Shaping a helical minibinder against a core-binding domain

A tryptophan, set among leucines and isoleucines near the end of the chain, was the landmark of this site. It belonged to the core-binding (CB) domain-containing protein of Lederbergia citrea, the target of a 75-residue minibinder. Every structure and binding effect here was computed, and none was measured.

Target sequence: MGALKEQSRYDLLLAQFQYSDLYLNEKTKRSLERIRTFLYEETDVHYLVFIRQETLIQYLQYHRSKKFNRISFIQAINDIKIFLFFLKSKKEITSIPKIDLSLQNLNLWINL

Starting binder: HMSIAELKAEIESTIKELRAKHGYFEGKKAKIRAAAGNSSAGQEAVARVEAPQREVEEPYTLRILELDEQIREQQ

The predicted pose of the binder on its target:
């Protein structure tokens, strides 16, 4: 029951990333793959329409805390920017979360 | 190869520049609000300042975060 449900979530996430063939370069594909893997392995997300700012913050925290296969914090921010651009290409997604890199939120990003 | 002390000094310098840029844009928005209040036109004019404000501020924030990451890696 749990294993079957988890395989279905894997397939649902994979399908939602399959139409990323908007002639994307390899760096973009790698960024999207890192986020897909995170969503599957570290969250309970089934549908991209439900992704919130909290999910994006969790991605940043996840990579800051990793001991193996770490990416830089700047690369993780770039992954998110690529992912948000990708979400804009999906017509079923009407509300896209934001990452505000202004002075007002600087302490948030430093303290993650 | 910057030392932790040099990295901290560069962060402080970068924050100073970011504060100056931020103050400039907040000043522009404050003038619009004083002239137009909470009118629809005023809110639209403030929003038109906020897009270039994000573009100008973001590189400074990213630089600060990059320098902070280098400090963390040395510690």
């Amino acid at each position: 029951m749990g294993a079957l449900k988890e395989q279905s979530r894997y397939d649902l996430l994979l399908a939602q990333f399959q139409y990323s063939d908007l002639y994307l370069n390899e760096k973009t594909k790698r960024s999207l793959e890192r986020i897909r893997t995170f969503l599957y392995e570290e969250t309970d997300v089934h549908y991209l329409v439900f992704i919130r700012q909290e999910t994006l913050i969790q991605y940043l925290q996840y990579h800051r805390s990793k001991k193996f296969n770490r990416i830089s914090f700047i690369q993780a921010i770039n992954d998110i920017k690529i992912f948000l651009f990708f979400l804009k290409s999906k017509k079923e997604i009407t509300s896209i979360p934001k990452i505000d890199l202004s002075l007002q939120n600087l302490n948030l990003w430093i303290n993650l | 190869h910057m030392s932790i002390a040099e990295l901290k000094a560069e962060i402080e310098s970068t924050i100073k520049e970011l504060r100056a840029k931020h103050g400039y844009f907040e000043g522009k928005k404050a003038k619009i609000r004083a002239a137009a209040g909470n009118s629809s036109a005023g809110q639209e004019a403030v929003a038109r300042v906020e897009a270039p404000q994000r573009e100008v501020e973001e590189p400074y924030t990213l630089r600060i975060l990059e320098l902070d990451e280098q400090i963390r890696e040395q510690q």

That tryptophan, Trp109, formed a hydrophobic surface with the target's Phe73, Ile74, Ile77, Leu106 and Ile110. A loop carrying Leu101, Ser102 and Leu103 lay nearby, along with the positive charges of Arg64, Arg70 and Lys81. The binder laid its second helix across this site, while its first helix touched Leu103. The starting design served as the first running best.

The Arg72Tyr variant was predicted to bind the target far worse. The binder's Arg72 had packed against target Arg64, despite their like charges, and hydrogen-bonded to the backbone of target Ile110. With tyrosine, no reliable pose emerged. A rigid ring probably could not reproduce the reach of arginine's flexible chain.

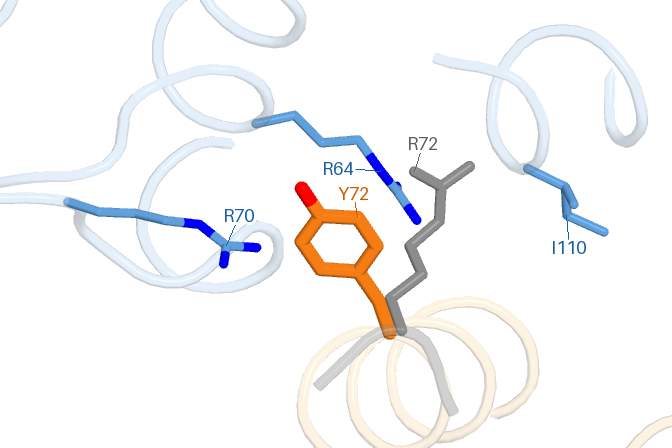
Arg72Tyr is shown near target Arg64, Arg70 and Ile110, with the old side chain gray, the new one orange and target residues blue. These views use one predicted model apiece and draw its polar contacts as dashes; some don't hold up in repeat predictions, and the text doesn't count them.

For Glu57Gln/Leu65Ala, the computed verdict was strongly unfavorable. On the binder, Glu57 had hydrogen-bonded to the backbone of target Leu103, and Leu65 had rested on target Phe73, Trp109 and Ile110. The variant could not be placed with confidence. Alanine would leave that hydrophobic surface poorly covered, and glutamine is a weaker hydrogen-bond acceptor than glutamate, so either could have been responsible.

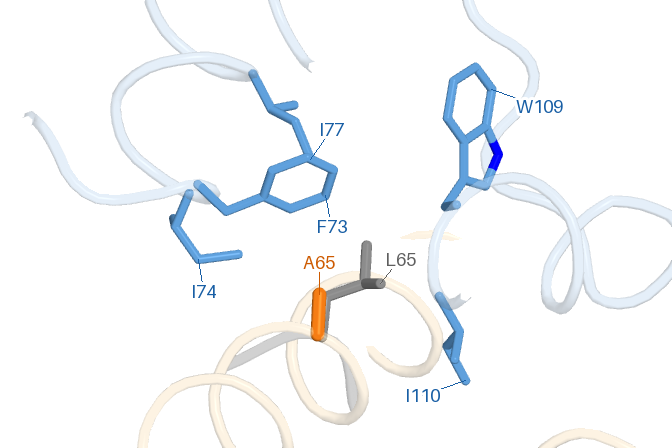
Leu65Ala is overlaid on the earlier pose, beside target Phe73, Trp109 and Ile110.

The Ile15Trp/Glu66Leu substitutions reduced predicted affinity. In the first helix, Ile15 had only grazed target Leu106, whereas tryptophan packed against both Leu103 and Leu106. The binder's Thr61 and Leu65 also reached Leu106, and Leu66 kept glutamate's contact with target Ile74. The added packing did not explain the decline.

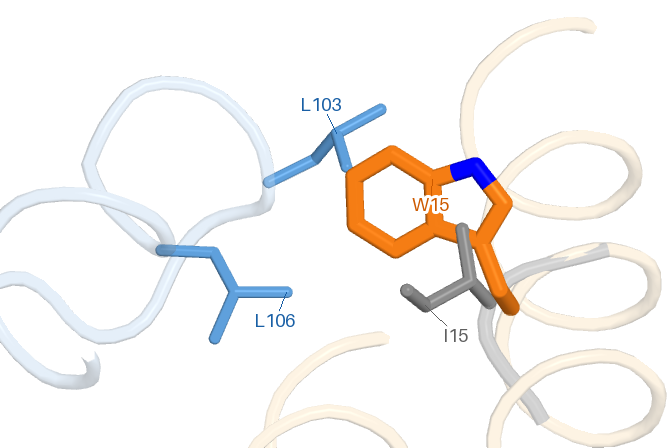
Ile15Trp is shown with target Leu103 and Leu106.

With Glu58Asn, modelled affinity fell far below the running best. The binder's Glu58 had formed a salt bridge with target Lys81 and leaned on target Leu101. Asparagine, shorter and neutral, left the binding mode uncertain, suggesting that charge, reach or both mattered here.

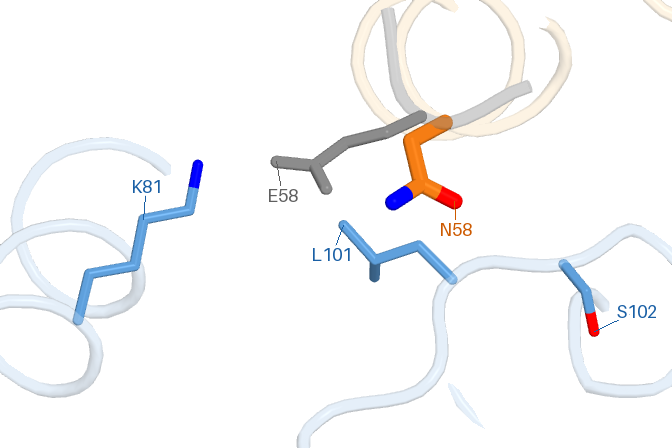
Glu58Asn is shown with target Lys81, Leu101 and Ser102.

The Glu66Lys/Arg72Lys variant was expected to bind worse. Lys66 still touched target Ile74. Lys72 kept the hydrogen bond to the Ile110 backbone and stayed near the charge of target Arg64, but no longer packed against it. That lost packing may have hurt, as may the charge reversal at 66, on a binder facing several basic residues.

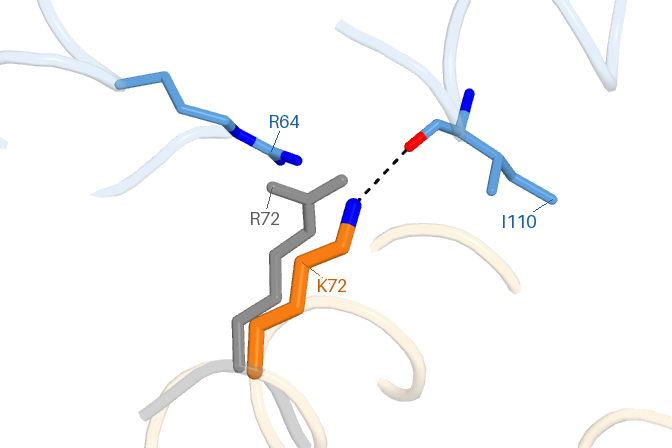
Arg72Lys is shown with target Arg64 and Ile110.

For Leu18Ala, the predicted verdict was favorable. Alanine, in the first helix, still touched target Leu103 as leucine had. Elsewhere, the binder's Asp68 gained contact with target Ile110, while its Leu62 lost contact with Leu101. The smaller side chain may have let the helices settle differently on the site. This became the running best.

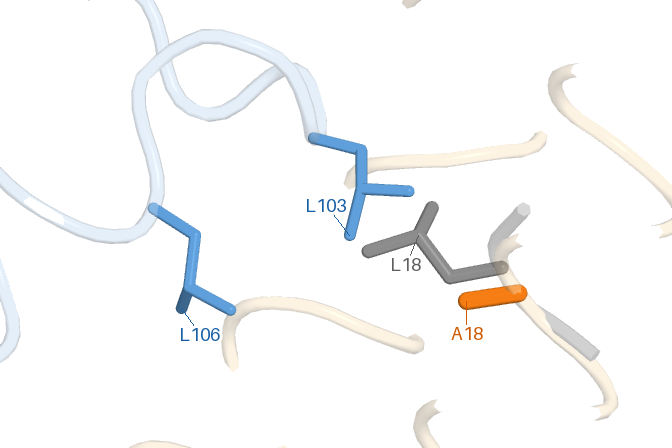
Leu18Ala is shown with target Leu103 and Leu106.

The Glu58Lys/Glu66Gln substitutions sharply reduced computed affinity. No dependable pose remained in which to follow the old contacts with target Lys81, Leu101 and Ile74. Lysine at 58 would put a positive charge opposite Lys81, a plausible cause given the asparagine result, although glutamine's share was unknown.

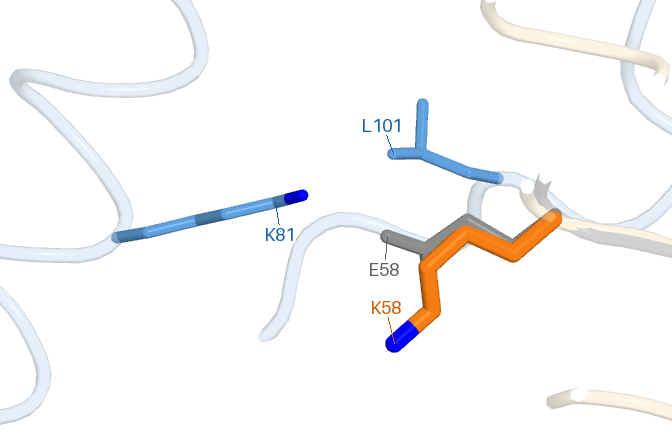
Glu58Lys is shown with target Lys81 and Leu101.

With Leu62Tyr/Glu69Asp, predicted affinity dropped steeply. Tyr62 kept leucine's packing on target Ile77, reached Leu101 and hydrogen-bonded to Lys81. Asp69 retained glutamate's packing and backbone hydrogen bond at target Phe73, but lost contact with Ser72 and traded a salt bridge with Arg70 for one with Arg64. The binder's Asp68 also paired with Arg64. These contacts looked reasonable and offered no clear reason for so large a loss.

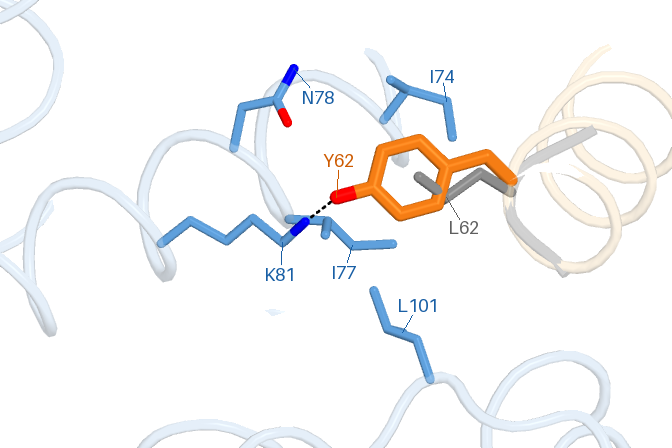
Leu62Tyr is shown with target Ile77, Lys81 and Leu101.

The Thr61Val variant was predicted to bind better. In the second helix, threonine had packed on target Leu101 and hydrogen-bonded to its backbone. Valine, nearly the same shape with a methyl in place of the hydroxyl, gave up that bond and packed on Leu101 and Ser102. Among the target's leucines, a nonpolar group was apparently worth more than the hydrogen bond. Val61 joined Ala18 in the running best.

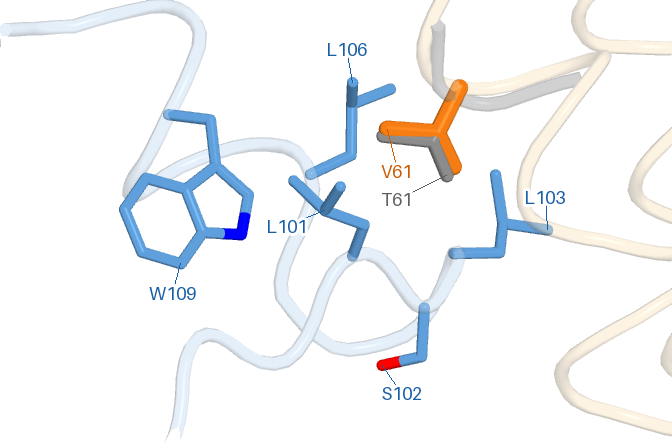
Thr61Val is shown with target Leu101, Ser102, Leu103 and Leu106.

For Glu57Ala, the modelled verdict was heavily unfavorable. Alanine lost the hydrogen bond to the target's Leu103 backbone and made no lasting contact, and the binder's His22 also let go of Leu103. The glutamate seemed to hold this loop against both helices.

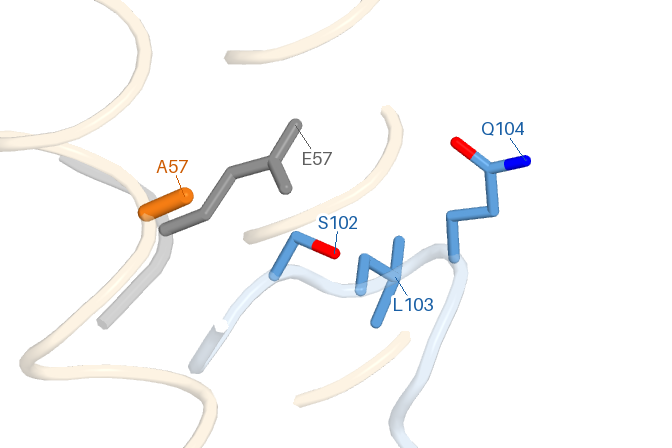
Glu57Ala is shown with target Ser102, Leu103 and Gln104.

The Gln43Arg/Val61Thr substitutions lowered expected affinity. Neither residue at 43 had stable contact with the target. Threonine regained its bond to the Leu101 backbone but lost valine's packing on Ser102, which the binder's Glu57 now touched. This agreed with the earlier preference for valine, though an indirect effect of Arg43 remained possible.

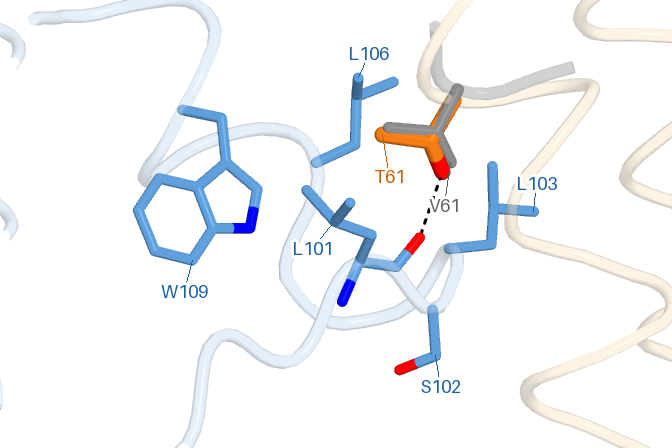
Val61Thr is shown with target Leu101, Ser102 and Leu103.

With Glu57Arg, computed affinity decreased greatly, and the binder found no convincing placement. Glutamate had presumably accepted its hydrogen bond from the backbone amide of target Leu103. Arginine's side chain is a donor and could not have filled that role.

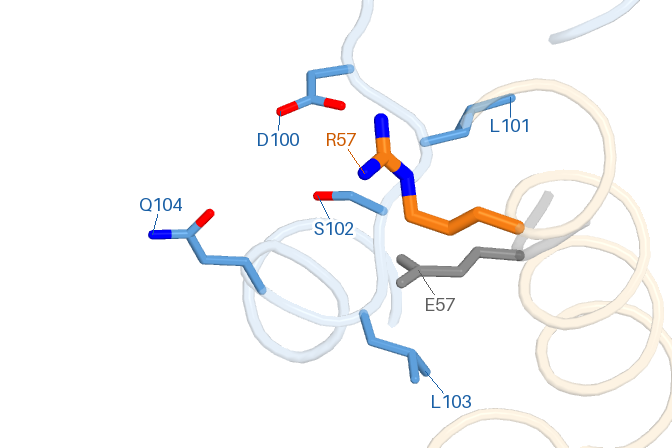
Glu57Arg is shown with the target loop from Asp100 to Gln104.

The Glu58Asp/Arg72His variant was predicted to bind much worse, and its pose was unresolved. Aspartate kept the charge but had less reach toward target Lys81, while histidine had less reach toward target Arg64 and the Ile110 backbone. Either shortening could have accounted for the result.

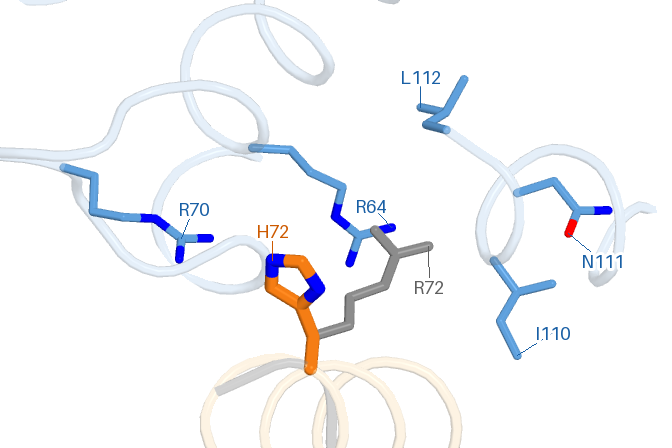
Arg72His is overlaid on the earlier pose, beside target Arg64, Arg70 and Ile110.

For Ile64Leu, the computed verdict was unfavorable. Both isomers packed against target Leu106 from the binder's second helix, so the contacts did not explain the difference. Isoleucine's branching close to the backbone may simply have fitted better.

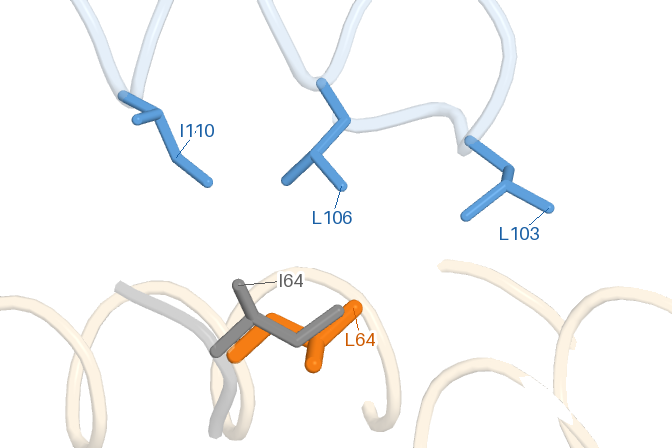
Ile64Leu is shown with target Leu103, Leu106 and Ile110.

The Glu57Pro substitution severely reduced predicted affinity. Proline lost the hydrogen bond and merely brushed target Leu101, Ser102 and Leu103. The binder's Val61 gained contact with Leu103, but His22 lost it, as with alanine. The missing acceptor was the likely common cause, and proline may also have strained the helix.

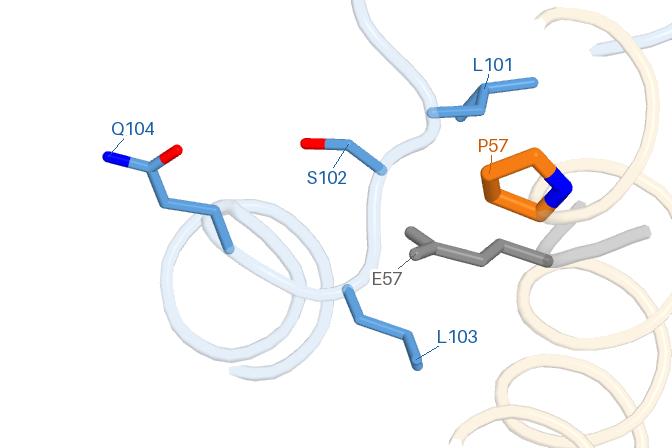
Glu57Pro is shown with target Leu101, Ser102 and Leu103.

With Arg54Leu/Glu66Ser, modelled affinity rose above the running best. In the second helix, Arg54 had made no persistent contact, whereas leucine packed on target Ser102, and the binder's Val61 shifted from Ser102 to Leu103. Ser66 kept the contact with target Ile74. Fuller coverage of the loop was a plausible explanation, but neither substitution was tested alone. Both were carried forward.

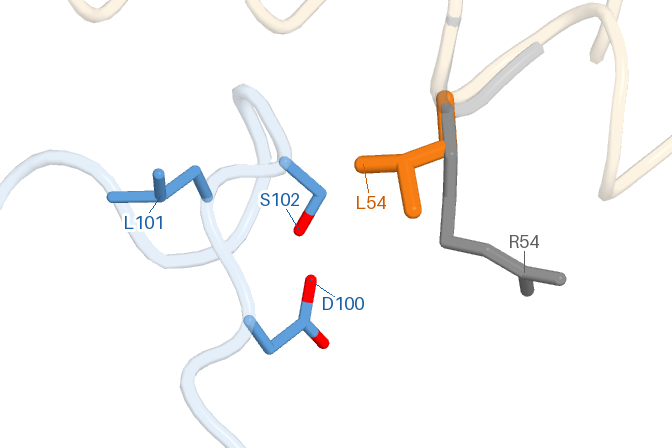
Arg54Leu is shown with target Asp100, Leu101 and Ser102.

The best design overall therefore carried Leu18Ala/Arg54Leu/Thr61Val/Glu66Ser. It was predicted to bind far better than the starting design, with a confidently modelled interface.

Final binder: HMSIAELKAEIESTIKEARAKHGYFEGKKAKIRAAAGNSSAGQEAVARVEAPQLEVEEPYVLRILSLDEQIREQQ

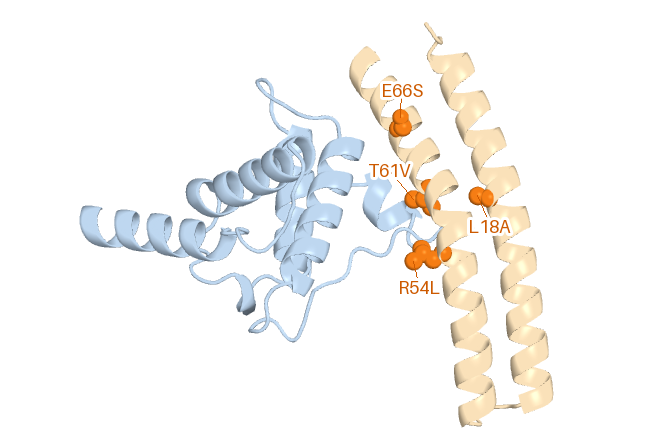
The final complex is shown with the target pale blue, the binder pale orange and the side chains that differ from the start as orange spheres.

For this target, the predictions favored a hydrophobic helix face held by long polar side chains. The clearest anchors on the binder were Glu57, bonded to the target's Leu103 backbone, Glu58, paired with target Lys81, and Arg72, reaching target Arg64 and the Ile110 backbone. Every variant that replaced one of them fared worse.

Between those anchors, the predictions favored valine at 61 against the target's loop and isoleucine at 64 against Leu106, with a small residue at 18 beside Leu103. The binder's Leu62 on Ile77, Leu65 on Phe73, Trp109 and Ile110, and Glu69 at Phe73 looked worth keeping, and Leu54 with Ser66 worth adding, though all were changed only in pairs. The things to avoid were shortening the anchors, reversing their charges, and assuming that a bulkier side chain or an extra hydrogen bond would improve predicted binding.